# Mutational analysis of a nanobody designed against a PTS subunit IIB

Target, PTS sugar transporter subunit IIB from Erysipelotrichia: MISVIRIDDRLLHGQVALLWTQTYSIHTVVIVNDKVVNDEFLKMTLGLAKPIGVELKIISVADGIAYMREQIETTRRVMVIINNLLDAKRIFDELDLPSLNFGNLRERADSARYAPAISLTSEDIEICKYLLDKGVELEIRRTPDESKTLIKKLLNK

Starting binder, a 122-residue nanobody (VHH): QVQLQESGGGLVQAGGSLRLSCAVSGSNLDFDLMGWYRQAPGKQREFVASILDEGFALYRDSVKGRFTISRDNAKNTVYLQMNSLKPEDTAVYYCNALYFSPSSDKVGDEYWGQGTQVTVSS

Predicted complex (target, then binder):
């Protein structure tokens, strides 16, 4: 079961990860990223931020999609972390999943701030529109106990 | 124009201590990862220690228990406390900082200092 798919450009942030994994009773956190998977010291360092009692996987986007497809049918509760909207599009093109959490997306070149922790480029906005058109919920929460702020409402100002 | 400037290197007797500092200038970025690497003459650069912005730290096995990495996020500065120094710790020490980028193309924006010499005499 895919309990949460979250965009967090800090990848694994221990305090926030603890809150999410406890709230959703997560068995496995999966970081899905084609560049982090090849950086052994970064993977080892991120592993130190892993919540106690939780398995951590750091894998490619292609392997992540295959893993998620397998876990949809299981009772294992999985939280997926990605750091960009292009990879989100790749995942949602292959899997029929209902929701994407926007946890953290910091300022970059050509981005604009849409919420306190969420900055989007024009390319990011096009992907958000694409996902909204597919019926995907795009919701902003840093922590699981916050009220959702919907991307759809921010784009329709 | 992000610049990393190391300081605190020098000559020390075996068993001695040094504290390295690395200050970031030209940016207010909240670096996700900062660390230290070293390179001895004729050898490849090797990992020494790294620290996430929350304080989780990873060490090379040969320095565990002797070296301590720490960071001051308000000053955008990372430190390496080096105790019980050995002649094999002799190297140029480089500061490294990584700002994660939301991109499928790279992990993030990576920055390096110019290095500071540490020499441990027997």
């Amino acid at each position: 079961m895919i309990s949460v798919i979250r965009i967090d450009d800090r990848l694994l942030h221990g305090q926030v990860a603890l809150l999410w994994t406890q709230t959703y009773s997560i068995h496995t956190v999966v970081i899905v990223n084609d560049k982090v998977v090849n950086d052994e010291f970064l993977k080892m360092t991120l592993g130190l931020a892993k919540p106690i009692g939780v398995e951590l996987k750091i894998i490619s986007v292609a392997d992540g999609i295959a893993y998620m497809r397998e876990q949809i049918e299981t009772t294992r509760r999985v939280m997926v972390i990605i750091n960009n909207l292009l990879d989100a599009k790749r995942i949602f093109d292959e899997l029929d999943l209902p929701s994407l959490n926007f946890g953290n997306l910091r300022e970059r070149a050509d981005s604009a701030r849409y919420a306190p922790a969420i900055s989007l480029t024009s390319e990011d906005i096009e992907i958000c529109k694409y996902l909204l058109d597919k019926g995907v919920e795009l919701e902003i929460r840093r922590t699981p106990d916050e009220s959702k702020t919907l991307i759809k409402k921010l784009l329709n100002k | 124009q992000v610049q990393l400037q190391e300081s605190g290197g020098g000559l020390v007797q075996a068993g001695g201590s040094l504290r390295l500092s690395c200050a970031v200038s030209g940016s207010n970025l909240d670096f996700d990862l900062m660390g230290w690497y070293r390179q001895a003459p004729g050898k490849q650069r090797e990992f020494v220690a790294s620290i996430l912005d929350e304080g989780f730290a990873l060490y090379r096995d040969s320095v565990k228990g002797r070296f301590t990495i720490s960071r001051d996020n308000a000053k955008n500065t990372v430190y390496l406390q080096m105790n019980s120094l050995k002649p094999e710790d002799t190297a140029v020490y480089y500061c490294n900082a990584l700002y994660f980028s939301p991109s499928s193309d790279k992990v993030g924006d990576e920055y390096w200092g110019q290095g500071t010499q540490v020499t441990v005499s027997s």

Residues are numbered sequentially along each chain, without an antibody scheme. The target site combined a helical, largely hydrophobic surface (F41, L42, M44, T45, L48) with loops rich in polar and charged residues (D9, R10, H13, N83, N84, R106, R108). Every structure and effect reported here came from computational modelling, and none was measured. Each variant was made from, and compared with, the best design so far, called the incumbent.

## 1. E54->F/S103->R

Binder E54 in CDR2 lay against target H13 and hydrogen-bonded to the backbone of G14 and Q15, while S103 in CDR3 grazed target N33, N83 and N84. The variant came out behind in the prediction. F54 still met H13, but R103 found no stable partner. A phenyl ring cannot replace the carboxylate's hydrogen bonds, which may explain the loss.

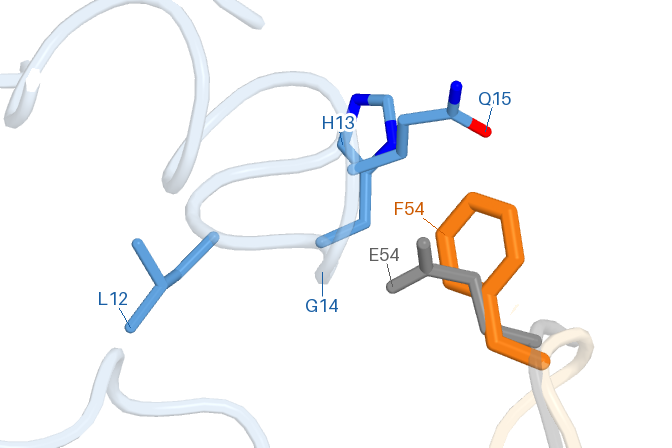
E54->F near target H13, G14 and Q15, with the old side chain gray, the new one orange and target residues blue. Only one of the repeated predictions is pictured each time, with dashes for its possible hydrogen bonds; the text counts only contacts that most of the models share.

## 2. A57->L/D105->A

Binder A57 in CDR2 only brushed target L48, as D105 in CDR3 did target K35. The result was a large predicted loss, and the complex could not be modelled reliably. Such marginal contacts did not explain the effect.

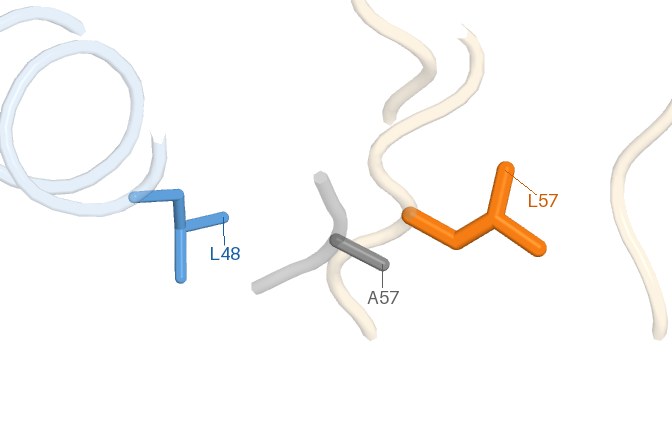
A57->L beside target L48.

## 3. Y99->D/F100->W

In CDR3, binder Y99 rested against target R106, and F100 against target R10, L11 and L42. Predicted affinity decreased sharply, leaving no dependable binding geometry. Tryptophan may have been too large for the phenylalanine's space, although the removal of Y99 could also have been responsible.

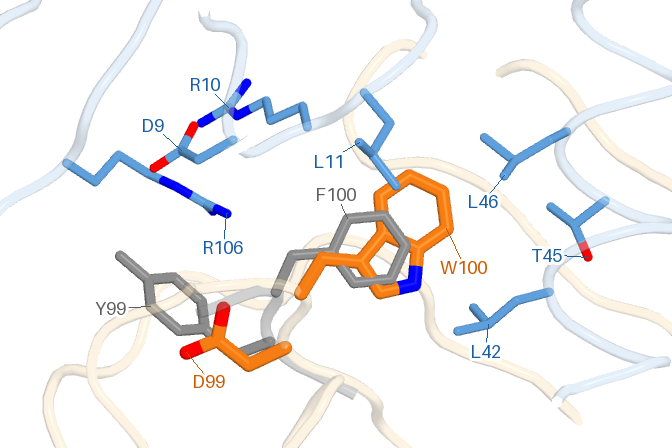
F100->W and Y99->D near target R10, L11, L42 and R106.

## 4. Y99->R/S104->P

Binder Y99 contacted target R106, and S104 in CDR3 skimmed target K35, N84, L86 and D87. This pair gave a predicted gain and became the incumbent.

R99 stayed against R106 despite their like charges and hydrogen-bonded to the backbone of target E107, while P104 settled against L86. Binder D30 lost its backbone hydrogen bond to R106. The new bond, the nonpolar contact or a loop stiffened by proline could each have helped.

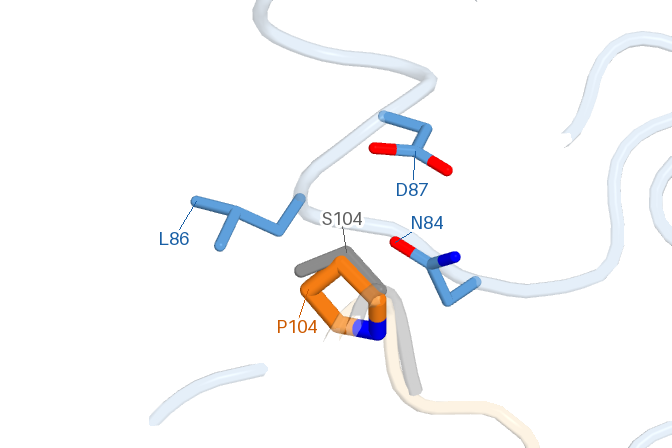
S104->P beside target N84, L86 and D87.

## 5. F56->Y

Binder F56 in CDR2 lay over target L48 and A49. Predicted affinity was essentially unchanged, and the incumbent stayed. Y56 kept the same partners, suggesting that the ring supplied the contact and the hydroxyl added little.

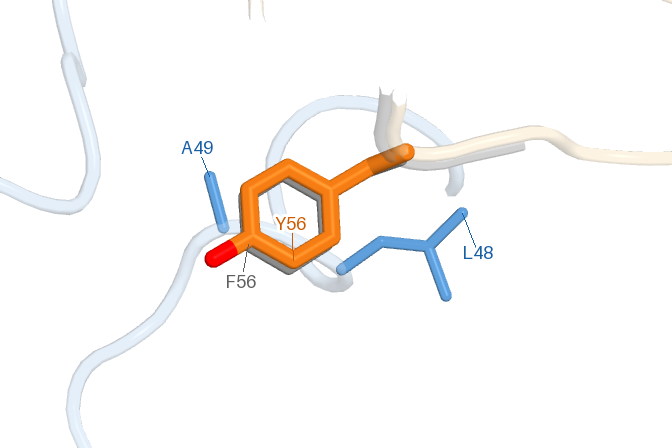
F56->Y beside target L48 and A49.

## 6. L33->R/S50->A/R99->L/V107->P

Binder L33 in CDR1 grazed target L42 and T45, and S50 in CDR2 hydrogen-bonded to T45. R99 engaged target R106 and E107, and V107 in CDR3 met target K35 and V36. The set was computed to be highly unfavorable, and its placement was uncertain. It removed hydrogen-bonding side chains and put a charge near a hydrophobic surface, but no single cause could be identified.

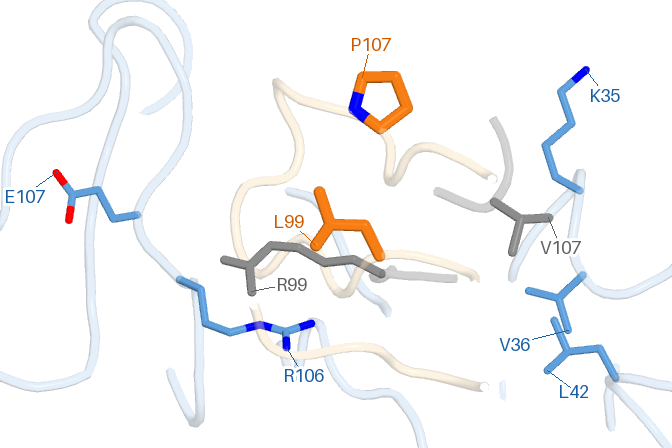
V107->P and R99->L, laid onto the earlier design's pose, near target K35, V36, R106 and E107.

## 7. E54->D/P102->Y

Binder E54 engaged target H13, G14 and Q15, and P102 in CDR3 sat against target L105 and R108. The variant fell far behind in the prediction, with no trustworthy docked arrangement. The shorter acid may have missed its backbone partners, or tyrosine may have crowded the target loop.

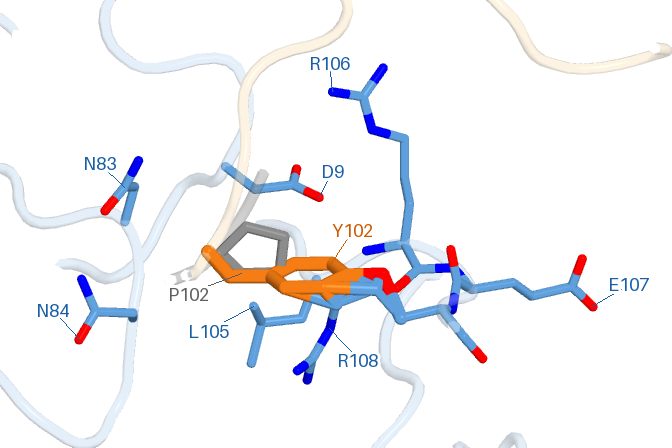
P102->Y among target N83, N84, L105 and R108.

## 8. D30->E/P102->T

Binder D30 in CDR1 lay at the fringe of target R10 and R106, while P102 contacted target L105 and R108. The pair was computed to be about neutral and was not retained.

E30 formed a salt bridge with R10, and T102 met target N84 and R108. However, binder D32 lost its own bridge to R10, and binder L58 left target T45. One salt bridge may simply have replaced another.

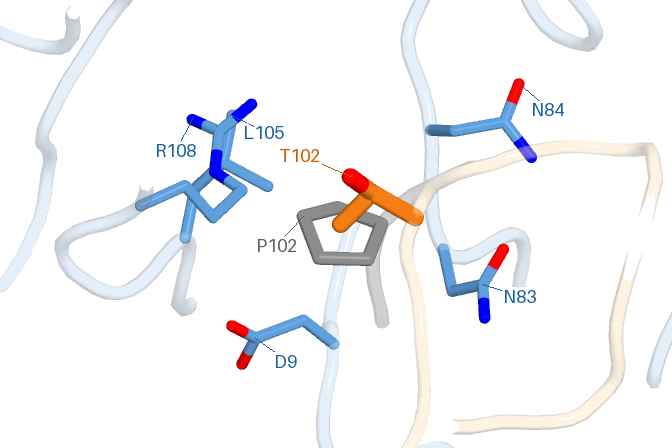
P102->T near target N84, L105 and R108.

## 9. E54->D/A57->T/S101->F/P102->A

Binder E54 bound the target's H13–Q15 segment, and A57 brushed target L48. In CDR3, S101 made a backbone hydrogen bond to target N83, and P102 met target L105 and R108. A large predicted loss followed, without a reliable model of the complex. E54->D was shared with variant 7, making it a suspect, though it was never tested alone.

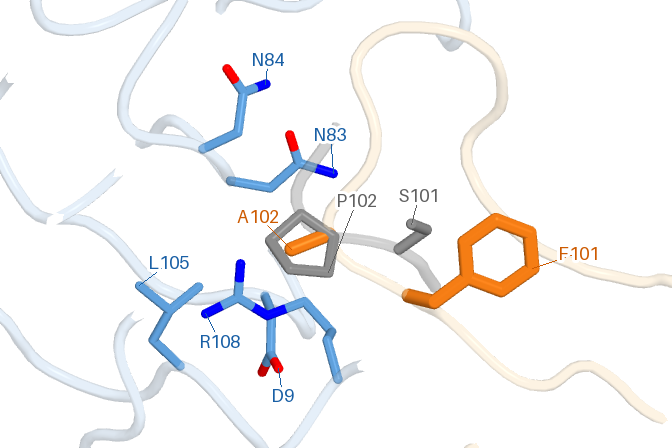
P102->A and S101->F near target N83, L105 and R108.

## 10. P102->A

Binder P102, resting against target L105 and R108, was replaced on its own. Predicted affinity increased, and the variant became the incumbent.

A102 retained only R108. Elsewhere, binder E54 closed against target G14, and F100 reached target L46. Binder S50 lost its hydrogen bond to target T45, L58 also left T45, and L52 left L46. A small residue free of proline's backbone constraint plausibly let CDR3 seat better.

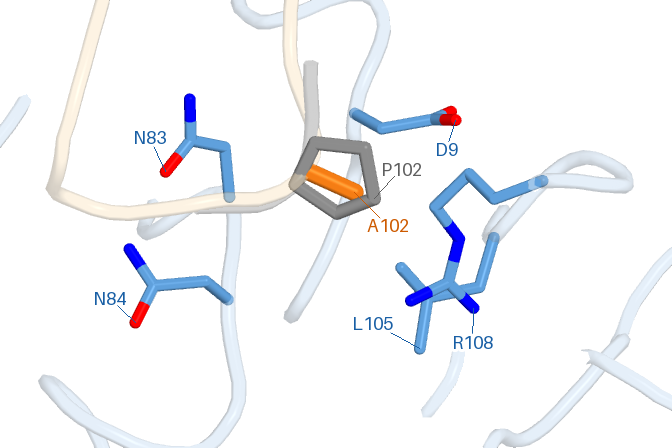
P102->A near target N84, L105 and R108.

## 11. S50->R/L58->D/S101->W/D105->E

In CDR2, binder S50 touched target F41, and L58 covered target F41, M44 and L48. S101 bonded through its backbone to target N83, and D105 grazed target K35. The combination was expected to reduce affinity.

R50 contacted and hydrogen-bonded to both T45 and F41, the latter at its backbone, but D58 kept only L48. W101 and E105 preserved the earlier contacts. Placing a carboxylate on the hydrophobic patch probably cost more than the new bonds returned.

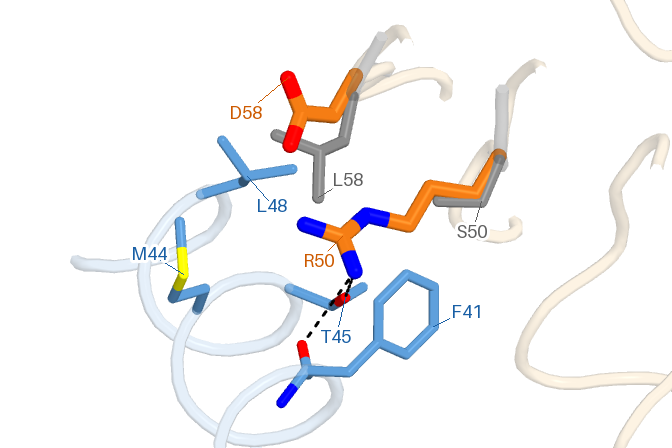
S50->R and L58->D against target F41, M44, T45 and L48.

## 12. S101->F/E110->T

Binder S101 held its backbone bond to target N83, whereas E110 in CDR3 had no persistent partner. This pair was computed to be unfavorable. F101 only grazed N83, and T110 remained unengaged, although binder E54 gained a hydrogen bond to target H13. Loss of the N83 bond was a possible cause.

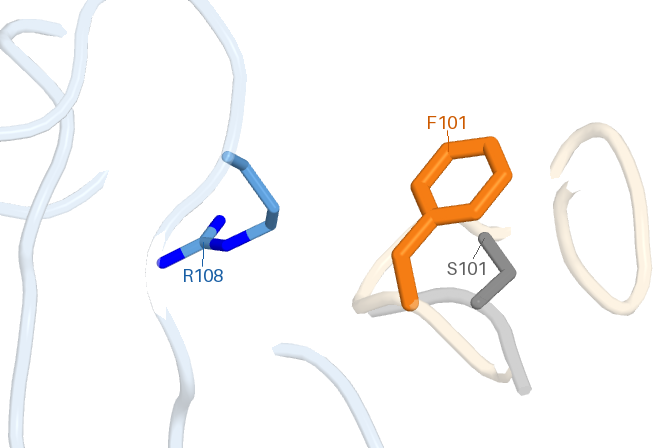
S101->F beside target R108.

## 13. F100->L/S101->Y

Binder F100 spanned target R10, L11, L42 and L46, next to the backbone bond from S101 to target N83. Predicted affinity dropped steeply.

Y101 kept that bond, but L100 no longer reached L42 or L46. Binder S50 regained its bond to target T45, while binder E54 and L58 lost target G14 and F41, respectively. Leucine was probably too small to bridge the target's loop and helix.

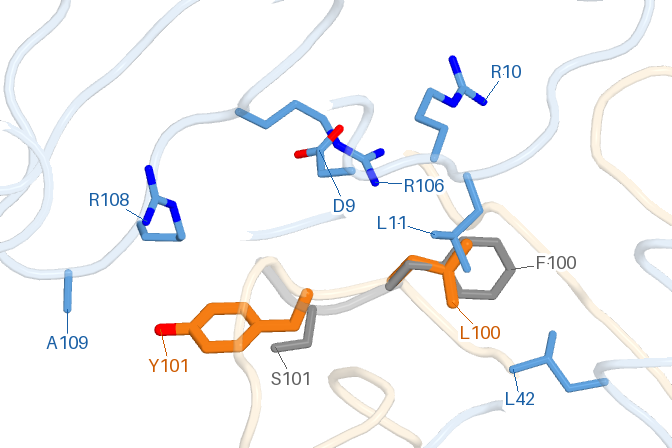
F100->L and S101->Y near target R10, L11, L42 and R108.

## 14. D32->T/S50->R/L58->D/F100->W

Binder D32 in CDR1 formed salt bridges with target R10 and R106. S50 and L58 lay on the target's F41 patch, and F100 reached from target R10 to L46. The variant was expected to reduce affinity greatly, and no convincing complex emerged. S50->R/L58->D had caused less damage in variant 11, so the missing acid or the larger ring may have deepened the loss.

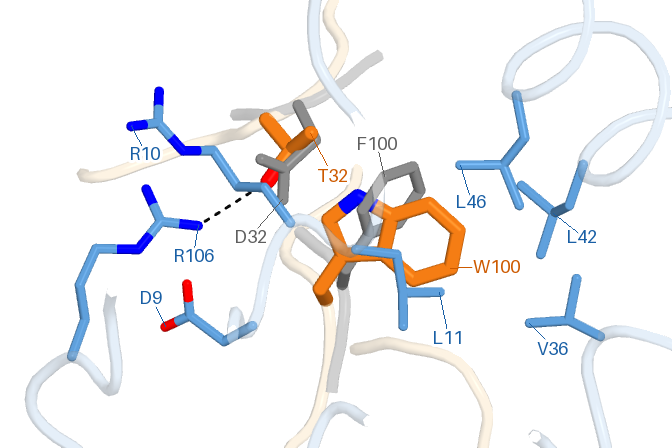
F100->W and D32->T near target R10, L11, L42 and R106.

## 15. L98->I/S101->F/G108->A/E110->T

Binder L98, G108 and E110, all in CDR3, lacked steady target contacts, while S101 bonded to target N83. The variant came out ahead in the prediction and became the incumbent.

The binder shifted on the target. I98 and T110 met target F41, A108 met L42, and F101 kept the backbone bond to N83. Framework Y37 gained target F41 and M44, while binder F47 left F41 and L52 left T45. Binder D32 still touched target R10 but lost that salt bridge.

Because S101->F/E110->T alone had been unfavorable, the gain evidently depended on L98->I, G108->A or both, perhaps through fuller burial of F41 and L42.

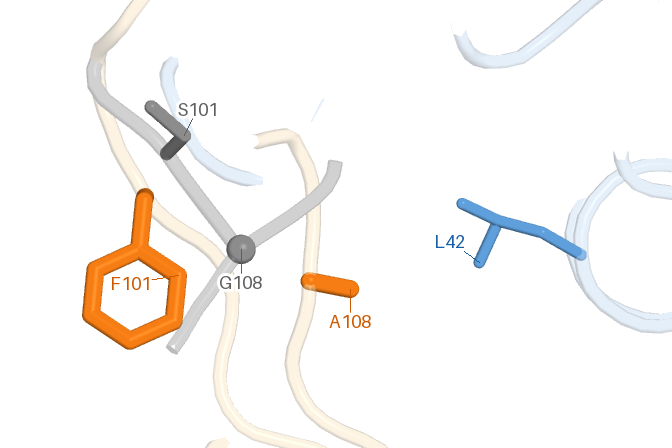
S101->F and G108->A, shown with target L42.

## 16. D32->Q/L33->Y/E54->D/T110->V

Binder D32 touched target R10 and formed a salt bridge with R106, while E54 now paired with R10. L33 grazed target T45, and T110 lay against target F41. These mutations produced a predicted loss.

Q32 kept R10 and hydrogen-bonded to R106, D54 turned to target H13, and V110 stayed on F41. Y33 contacted T45 and bonded to the backbone of target L12, and binder I98 gained target L42. These additions apparently did not offset the lost salt bridges.

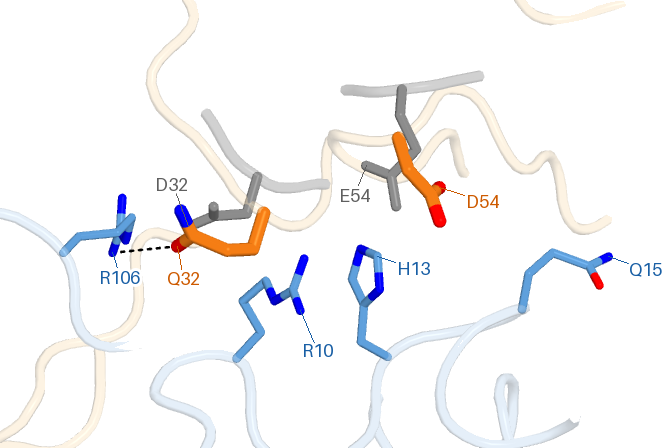
E54->D and D32->Q near target R10, H13, Q15 and R106.

## 17. A102->R/S103->V

Binder A102 touched target R108, and S103 skimmed target N83 and N84. The pair was computed to be strongly unfavorable.

R102 formed a salt bridge with target D9 but pressed against the like-charged R106 and R108, and V103 had no lasting contact. Binder F101 lost its bond to N83, and A108 left target L42. The bulky cation may have displaced CDR3.

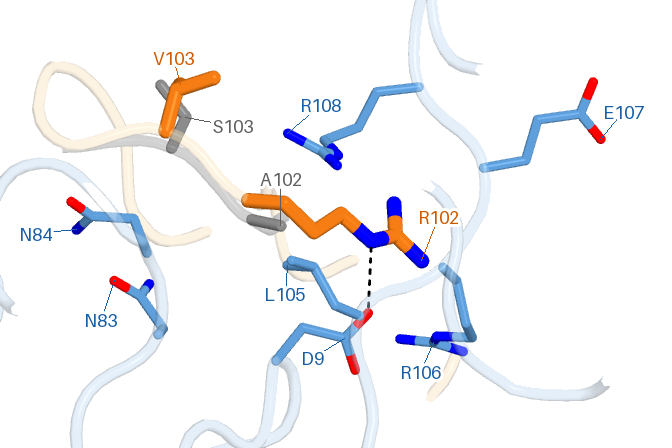
A102->R and S103->V near target D9, N83, R106 and R108.

## Final design and target preferences

Variant 15 was the best overall, combining L98->I/Y99->R/S101->F/P102->A/S104->P/G108->A/E110->T. It came out far ahead of the starting design in the prediction, with a confidently modelled interface.

Final sequence: QVQLQESGGGLVQAGGSLRLSCAVSGSNLDFDLMGWYRQAPGKQREFVASILDEGFALYRDSVKGRFTISRDNAKNTVYLQMNSLKPEDTAVYYCNAIRFFASPDKVADTYWGQGTQVTVSS

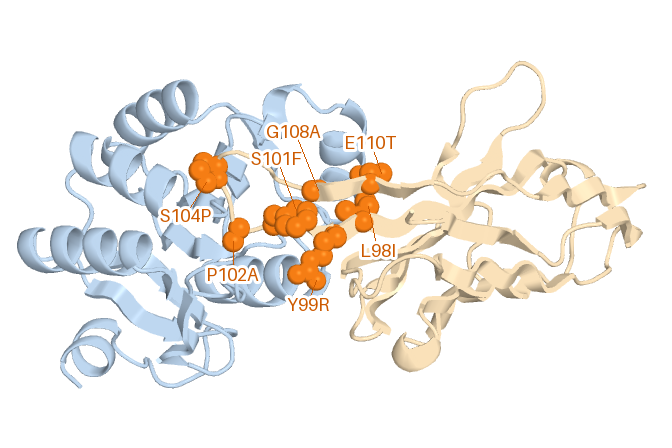
The final complex, with the target pale blue, the binder pale orange and side chains that differ from the start as orange spheres.

The predictions favored a largely nonpolar cover for the target's helical surface. Binder Y37, N96, I98, T110 and W112 surrounded target F41, binder V107 and A108 met L42, and binder F47 and L58 met L48. At the basic loops, the preference was for acids, with binder D32 pairing with target R106, and D53 and E54 with R10.

In CDR3, the favored arrangement had phenylalanine at 100 between target R10 and L42, a backbone bond from 101 to target N83, alanine at 102 and proline at 104 against target L86. Only the benefit of P102->A was isolated.

Although drawn from combined mutations, the predictions argued against replacing binder F100 or E54, neutralizing D32, putting a charge at 58 and placing a bulky residue at 102. New polar contacts did not appear to pay when they came at the expense of existing ones.